# Reshaping a minibinder against a bacterial carrier domain

The surface this binder covers, on a bacterial carrier domain-containing protein, is a largely hydrophobic helix and its neighboring loops, edged with acidic side chains. The 70-residue binder rests its second and third helices there.

Target: MEKSEIKTKIIDMLNNLFPDFGVDTDILEFVDLIDDLGMDSMIFISIVIEVESTFDITVPDEMLLMENFRNVDEIIKIVENEINCKSAVKTNRG

Starting binder: SAEPLMVLSMIENGAPPKEVAAALDIAFLEMNEETAPMIRSVTREFIDVVRREREEAAKASGGEEAKANN

Modelled complex:
Amino acid sequence: MEKSEIKTKIIDMLNNLFPDFGVDTDILEFVDLIDDLGMDSMIFISIVIEVESTFDITVPDEMLLMENFRNVDEIIKIVENEINCKSAVKTNRG
Amino acid sequence: SAEPLMVLSMIENGAPPKEVAAALDIAFLEMNEETAPMIRSVTREFIDVVRREREEAAKASGGEEAKANN
Repeated sequence: MEKSEIKTKIIDMLNNLFPDFGVDTDILEFVDLIDDLGMDSMIFISIVIEVESTFDITVPDEMLLMENFRNVDEIIKIVENEINCKSAVKTNRG
Repeated sequence: SAEPLMVLSMIENGAPPKEVAAALDIAFLEMNEETAPMIRSVTREFIDVVRREREEAAKASGGEEAKANN
């Protein structure tokens, strides 16, 4: 899955989780979800749930800290890393 | 120290998700290297509870079970 597709999916889920902010989706890419948008633990775990479902991955317990989901770029890094780990396991049959 | 264990107890006792989230917010604000592992574990437990509740709510509203029982 390309990074741009990952980013688009993340921005879409954030737009659903922060509907009252009303910002341009391009701005969402650069905002601090904690300081600028007021992410709390409820929104944080909602993001994790959506990420795990959307990308069919499991976020490692060591990454389950709000600071690791601080912005779109950090979330993309987690998703890319987990997708790459699944590819390395190679669950595909020939 | 005691904050992550309190959040875990709230989850196990079925406290409302908003109350659990508020307590977890405090745990994140006070987080340090000693409490971080428990906070991560508690966060995973909270995720599992909320995910399960959402799945049950979706099933109840979307499925008329033809349900059988045992």

All structures and binding effects here, however plausible, are computed rather than measured. Each round is compared with the baseline, the best design so far. Swaps are always in the binder.

## Round 1: L24->F, R54->K

L24 rests on target S41, and R54 hydrogen-bonds to target S46. With both swapped, the modelled interface deteriorates. F24 still meets S41, while K54 trades its hydrogen bond for a salt bridge with target E50. Binder D25 and I47 lose some packing, which may outweigh the new charge pair.

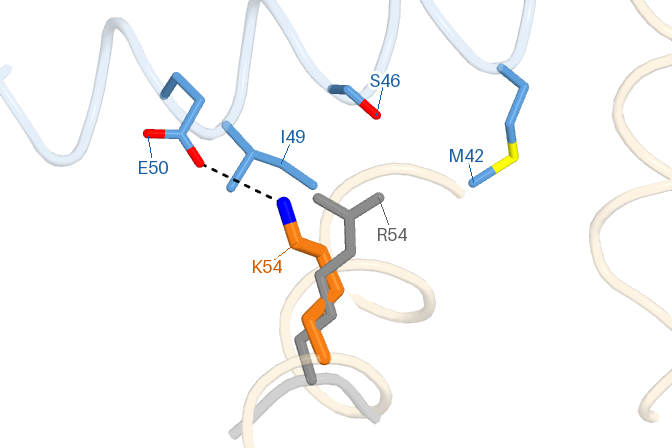
R54->K near target S46 and E50, with the old side chain gray, the new one orange and target residues blue. Only one of the repeated predictions is pictured each time, with dashes for its possible hydrogen bonds; only those that persist from model to model count as bonds in the text.

## Round 2: L24->M, D25->W, R40->K, F46->Y

On the target, L24 touches S41, D25 hydrogen-bonds to S41's side chain and backbone, R40 lies against D61, E62 and L65, and F46 covers I45. These swaps are expected to reduce affinity greatly. K40 and Y46 keep their partners, but M24 only grazes the target. W25 reaches target M66 while holding S41 only through a backbone bond, a plausible cost.

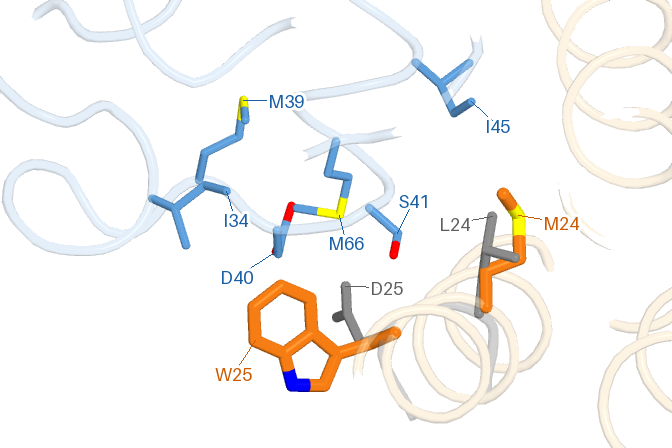
D25->W and L24->M around target S41, I45 and M66.

## Round 3: D25->S, R40->F, I47->L, V50->K

Alongside D25 and R40, this round replaces I47 and V50, which cover target I45, I49 and nearby hydrophobic residues. The modelled interface deteriorates sharply, and no reliable bound arrangement emerges. Lysine's charge may suit this greasy patch poorly, but there are no contacts to confirm that.

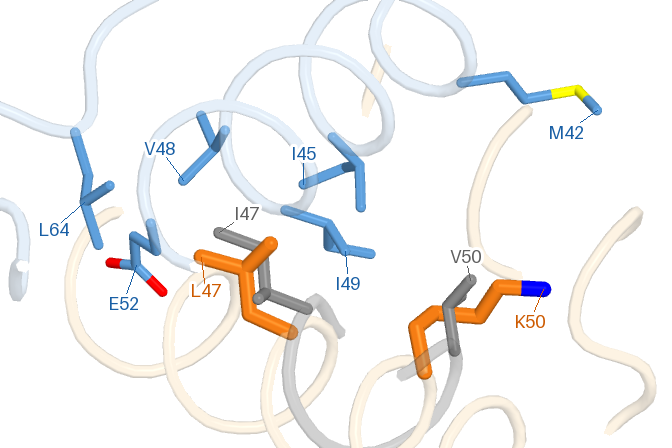
I47->L and V50->K beside target M42, I45, V48 and I49.

## Round 4: F28->Y, I39->L

F28 sits against target F44, L65 and M66, while I39 has no steady partner. Predicted affinity is essentially unchanged, and the baseline stays. Y28 keeps F44 and M66 and exchanges L65 for S41, so a similar ring seems tolerated. L39 remains uninvolved.

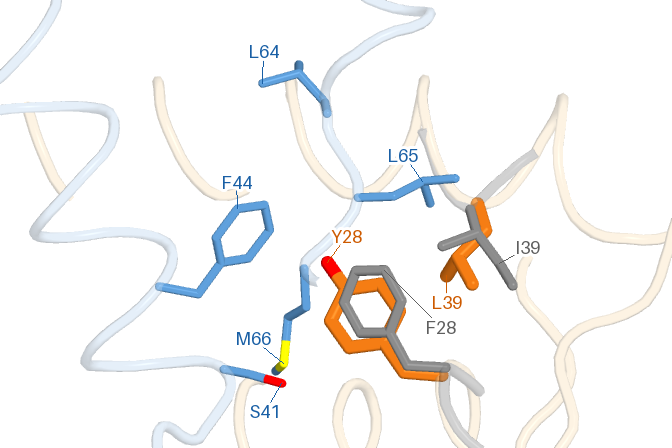
F28->Y and I39->L near target F44, L65 and M66.

## Round 5: D25->S, I39->M

D25 bonds to target S41 despite the like charge of target D40 nearby, and I39 lacks a lasting contact. The pair is expected to reduce affinity. S25 still hydrogen-bonds to S41 but loses the packing and a backbone bond, and M39 gains nothing. Aspartate's fit may matter more than the repulsion.

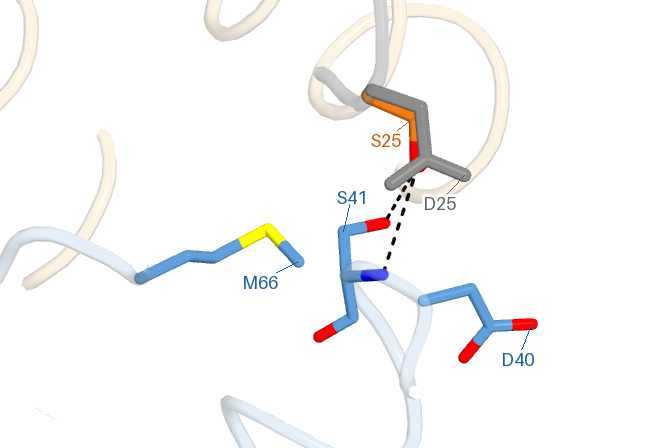
D25->S beside target D40 and S41.

## Round 6: T43->V, I47->V

T43 touches target L64, and I47 spans target I45, V48, I49 and L64. The modelled interface improves, and both swaps enter the baseline. V43 adds target F44, while the smaller V47 keeps only I45 and V48. Replacing threonine's hydroxyl with a methyl probably suits these nonpolar neighbors, though neither swap is tested alone.

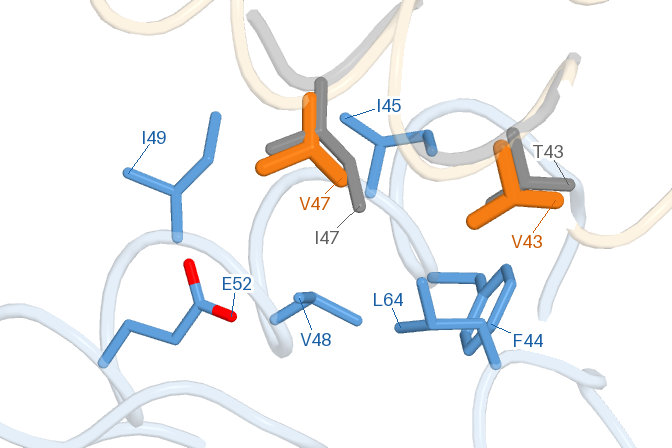
T43->V and I47->V facing target F44, I45, V48 and L64.

## Round 7: P17->H, E53->D

P17 by now only brushes target M42, and E53 has no regular partner. Together the swaps are expected to enhance affinity, so both are carried forward. H17 and D53 are no more engaged than their predecessors. Binder R51 regains a salt bridge with target E52, but the local contacts leave the gain unexplained.

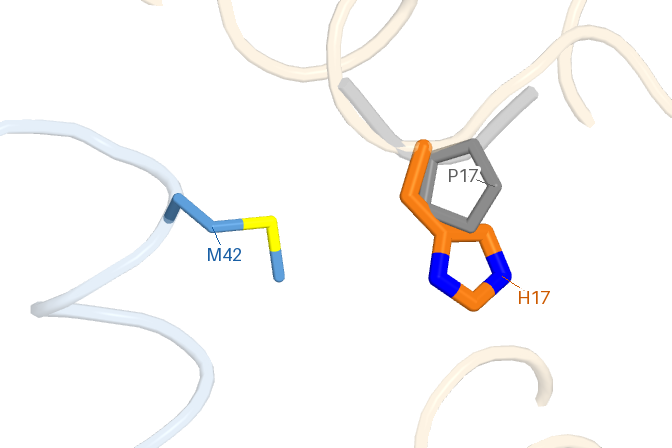
P17->H next to target M42.

## Round 8: H17->I, V43->Q

H17 skims target M42, and V43 nestles against target F44 and L64. Here the modelled interface deteriorates severely. I17 settles onto M42 and Q43 keeps both partners, yet binder L24, F28 and R40 each lose packing. A longer, polar side chain at 43 may unsettle its hydrophobic surroundings.

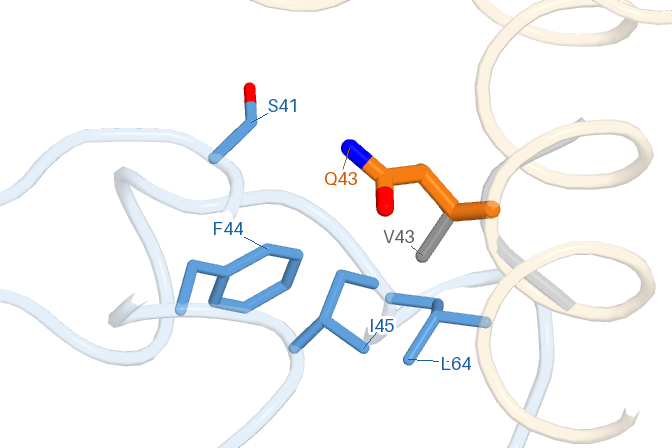
V43->Q beside target F44 and L64.

## Round 9: R44->V, R51->E

R44 forms salt bridges with target E52 and D61 and hydrogen-bonds to the backbone of target V59. R51 also pairs with E52. Replacing both is expected to reduce affinity. V44 offers only packing, and E51 brings negative charge next to E52, so lost charge complementarity is the likely cause.

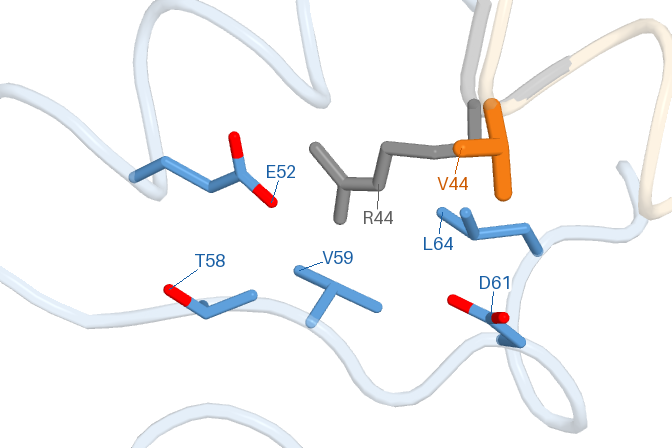
R44->V among target E52, V59, D61 and L64.

## Round 10: A21->S, F28->W

A21 leans on target M42, and F28 on target F44, L65 and M66. The result is a deterioration of the modelled interface. S21 adds a hydrogen bond to M42's backbone and W28 one to target E67, but binder D25 loosens its hold on S41. The extra bulk may displace it.

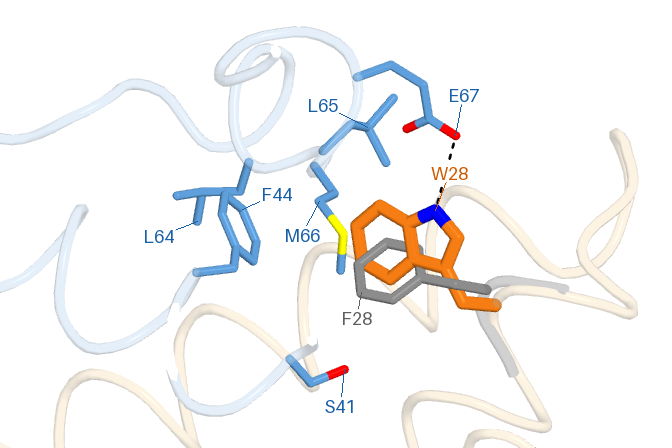
F28->W near target F44, L65, M66 and E67.

## Round 11: L24->Q, R44->K

L24 contacts target S41, while R44 links target E52, V59 and D61. A large reduction in affinity is expected. Q24 hydrogen-bonds to S41, but binder D25 and F28 lose contacts. K44 keeps the D61 bridge and drops E52 and V59, suggesting that lysine cannot match the reach of arginine's broad, branched tip.

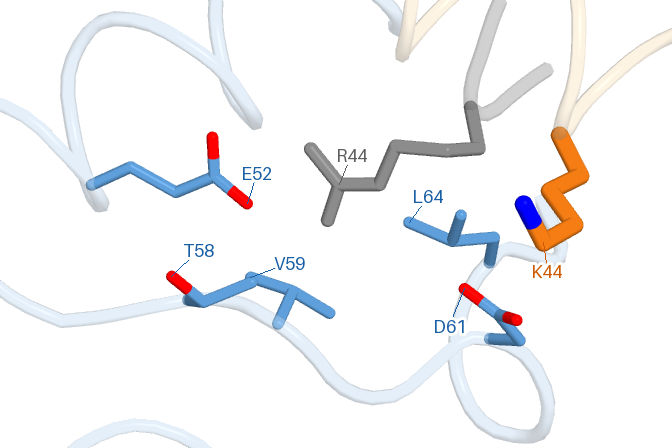
R44->K facing target E52, V59 and D61.

## Round 12: D25->G, R51->K

D25 grips target S41, and R51 lies on target I49 while pairing with E52. The modelled interface deteriorates. K51 preserves both contacts, whereas G25 scarcely reaches S41. Suspicion falls on the missing aspartate, especially as glycine also tends to weaken helices.

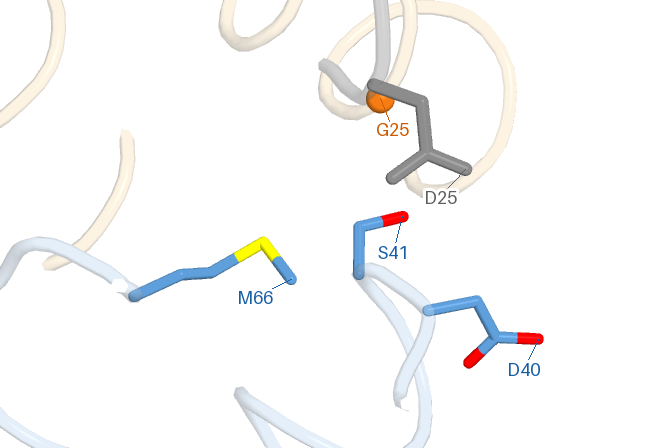
G25, from the swap D25->G, near target D40 and S41.

## Round 13: I39->A, R40->Y, F46->Q, R54->G

On the target, I39 grazes L65, R40 lies along D61, E62, L64 and L65, F46 covers M42 and I45, and R54 bonds to S46. This set is expected to reduce affinity. A39 and Y40 keep their contacts, but Q46 loses M42 and G54 lets go entirely. Removing two positive charges near an acidic surface may also hurt.

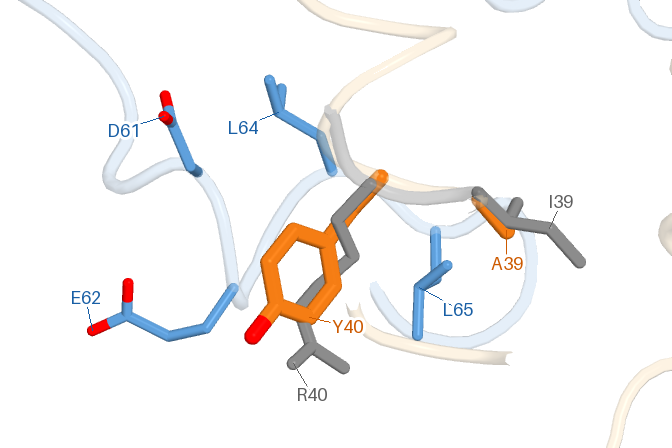
R40->Y and I39->A by target D61, E62, L64 and L65.

## Round 14: L24->I, D25->P, F46->L, R51->H

L24 and D25 meet target S41, F46 meets target M42 and I45, and R51 pairs with target E52. The modelled interface deteriorates drastically. I24 adds I45, but P25 loses the S41 hydrogen bonds, L46 loses M42, and H51 replaces the salt bridge with a hydrogen bond. Proline may also distort the second helix.

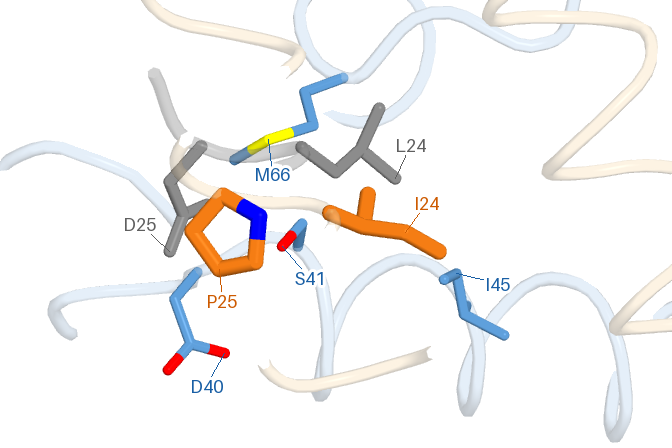
D25->P and L24->I near target D40, S41 and I45.

## Round 15: D25->Y, F46->Y

D25 is hydrogen-bonded to target S41, and F46 shields target M42 and I45. Two tyrosines are expected to reduce affinity steeply. Like tryptophan earlier, Y25 reaches target M66 and holds S41 only through a backbone bond, while Y46 loses M42. A big ring seems a poor substitute for aspartate's compact polar fit.

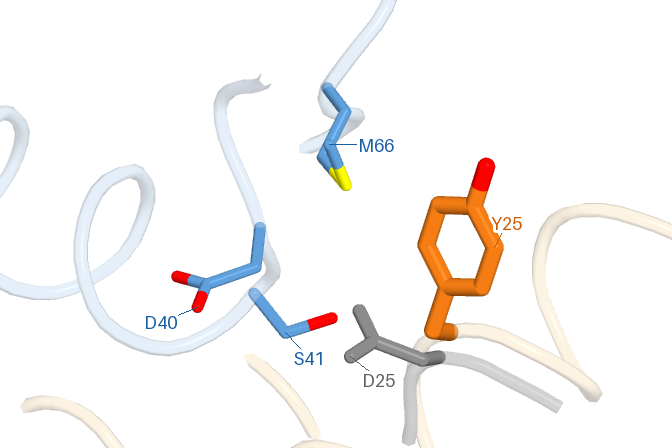
D25->Y between target S41 and M66.

## Round 16: E3->M, V20->T, A21->G, D48->R

Of these residues, only A21 consistently touches the target, at M42. The modelled interface improves, and all four swaps are kept. G21 lightly brushes target S41 and M42, and the others stay out of steady contact, so the contacts offer no explanation. A more positive binder might suit the acidic target.

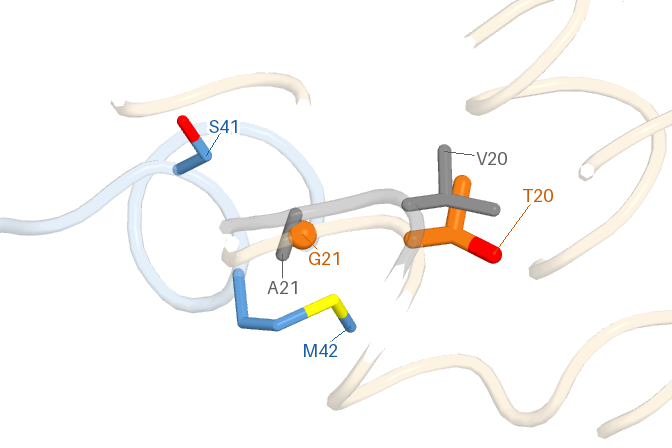
A21->G and V20->T near target S41 and M42.

## What this target wants from a binder

The best design combines rounds 6, 7 and 16. Its modelled interface is confident and greatly improved over the start.

Final binder: SAMPLMVLSMIENGAPHKETGAALDIAFLEMNEETAPMIRSVVREFVRVVRRDREEAAKASGGEEAKANN

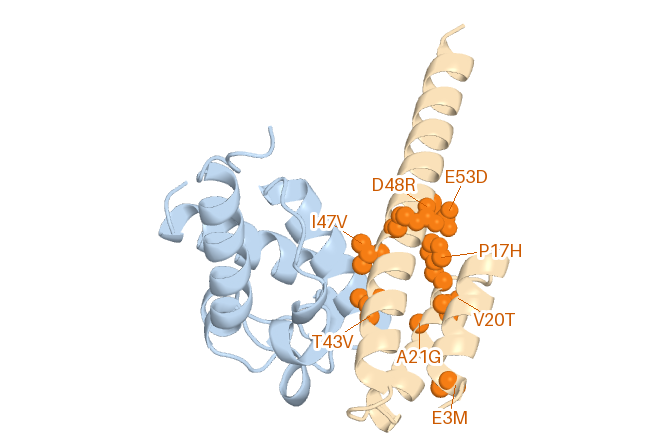
The final complex, with the target pale blue, the binder pale orange and side chains changed from the start as orange spheres.

The predictions favor a hydrophobic center: binder F28 on target F44, L65 and M66, F46 on target M42 and I45, and compact valines at binder 43, 47 and 50 over target F44, I45, V48, I49 and L64. Tyrosine appears tolerable at 28.

Around that center, they favor binder L24 and D25 at target S41, R44 reaching target E52, V59 and D61, and R51 pairing with E52. Binder R40 and R54 hold the edges, at target E62 and S46.

They argue against replacing D25, shortening R44, placing an acid at 51, or putting long polar side chains at 43, 46 or 50. New hydrogen bonds often fail to make up for disturbed contacts elsewhere. Because every round combines swaps, each single-position preference remains an inference.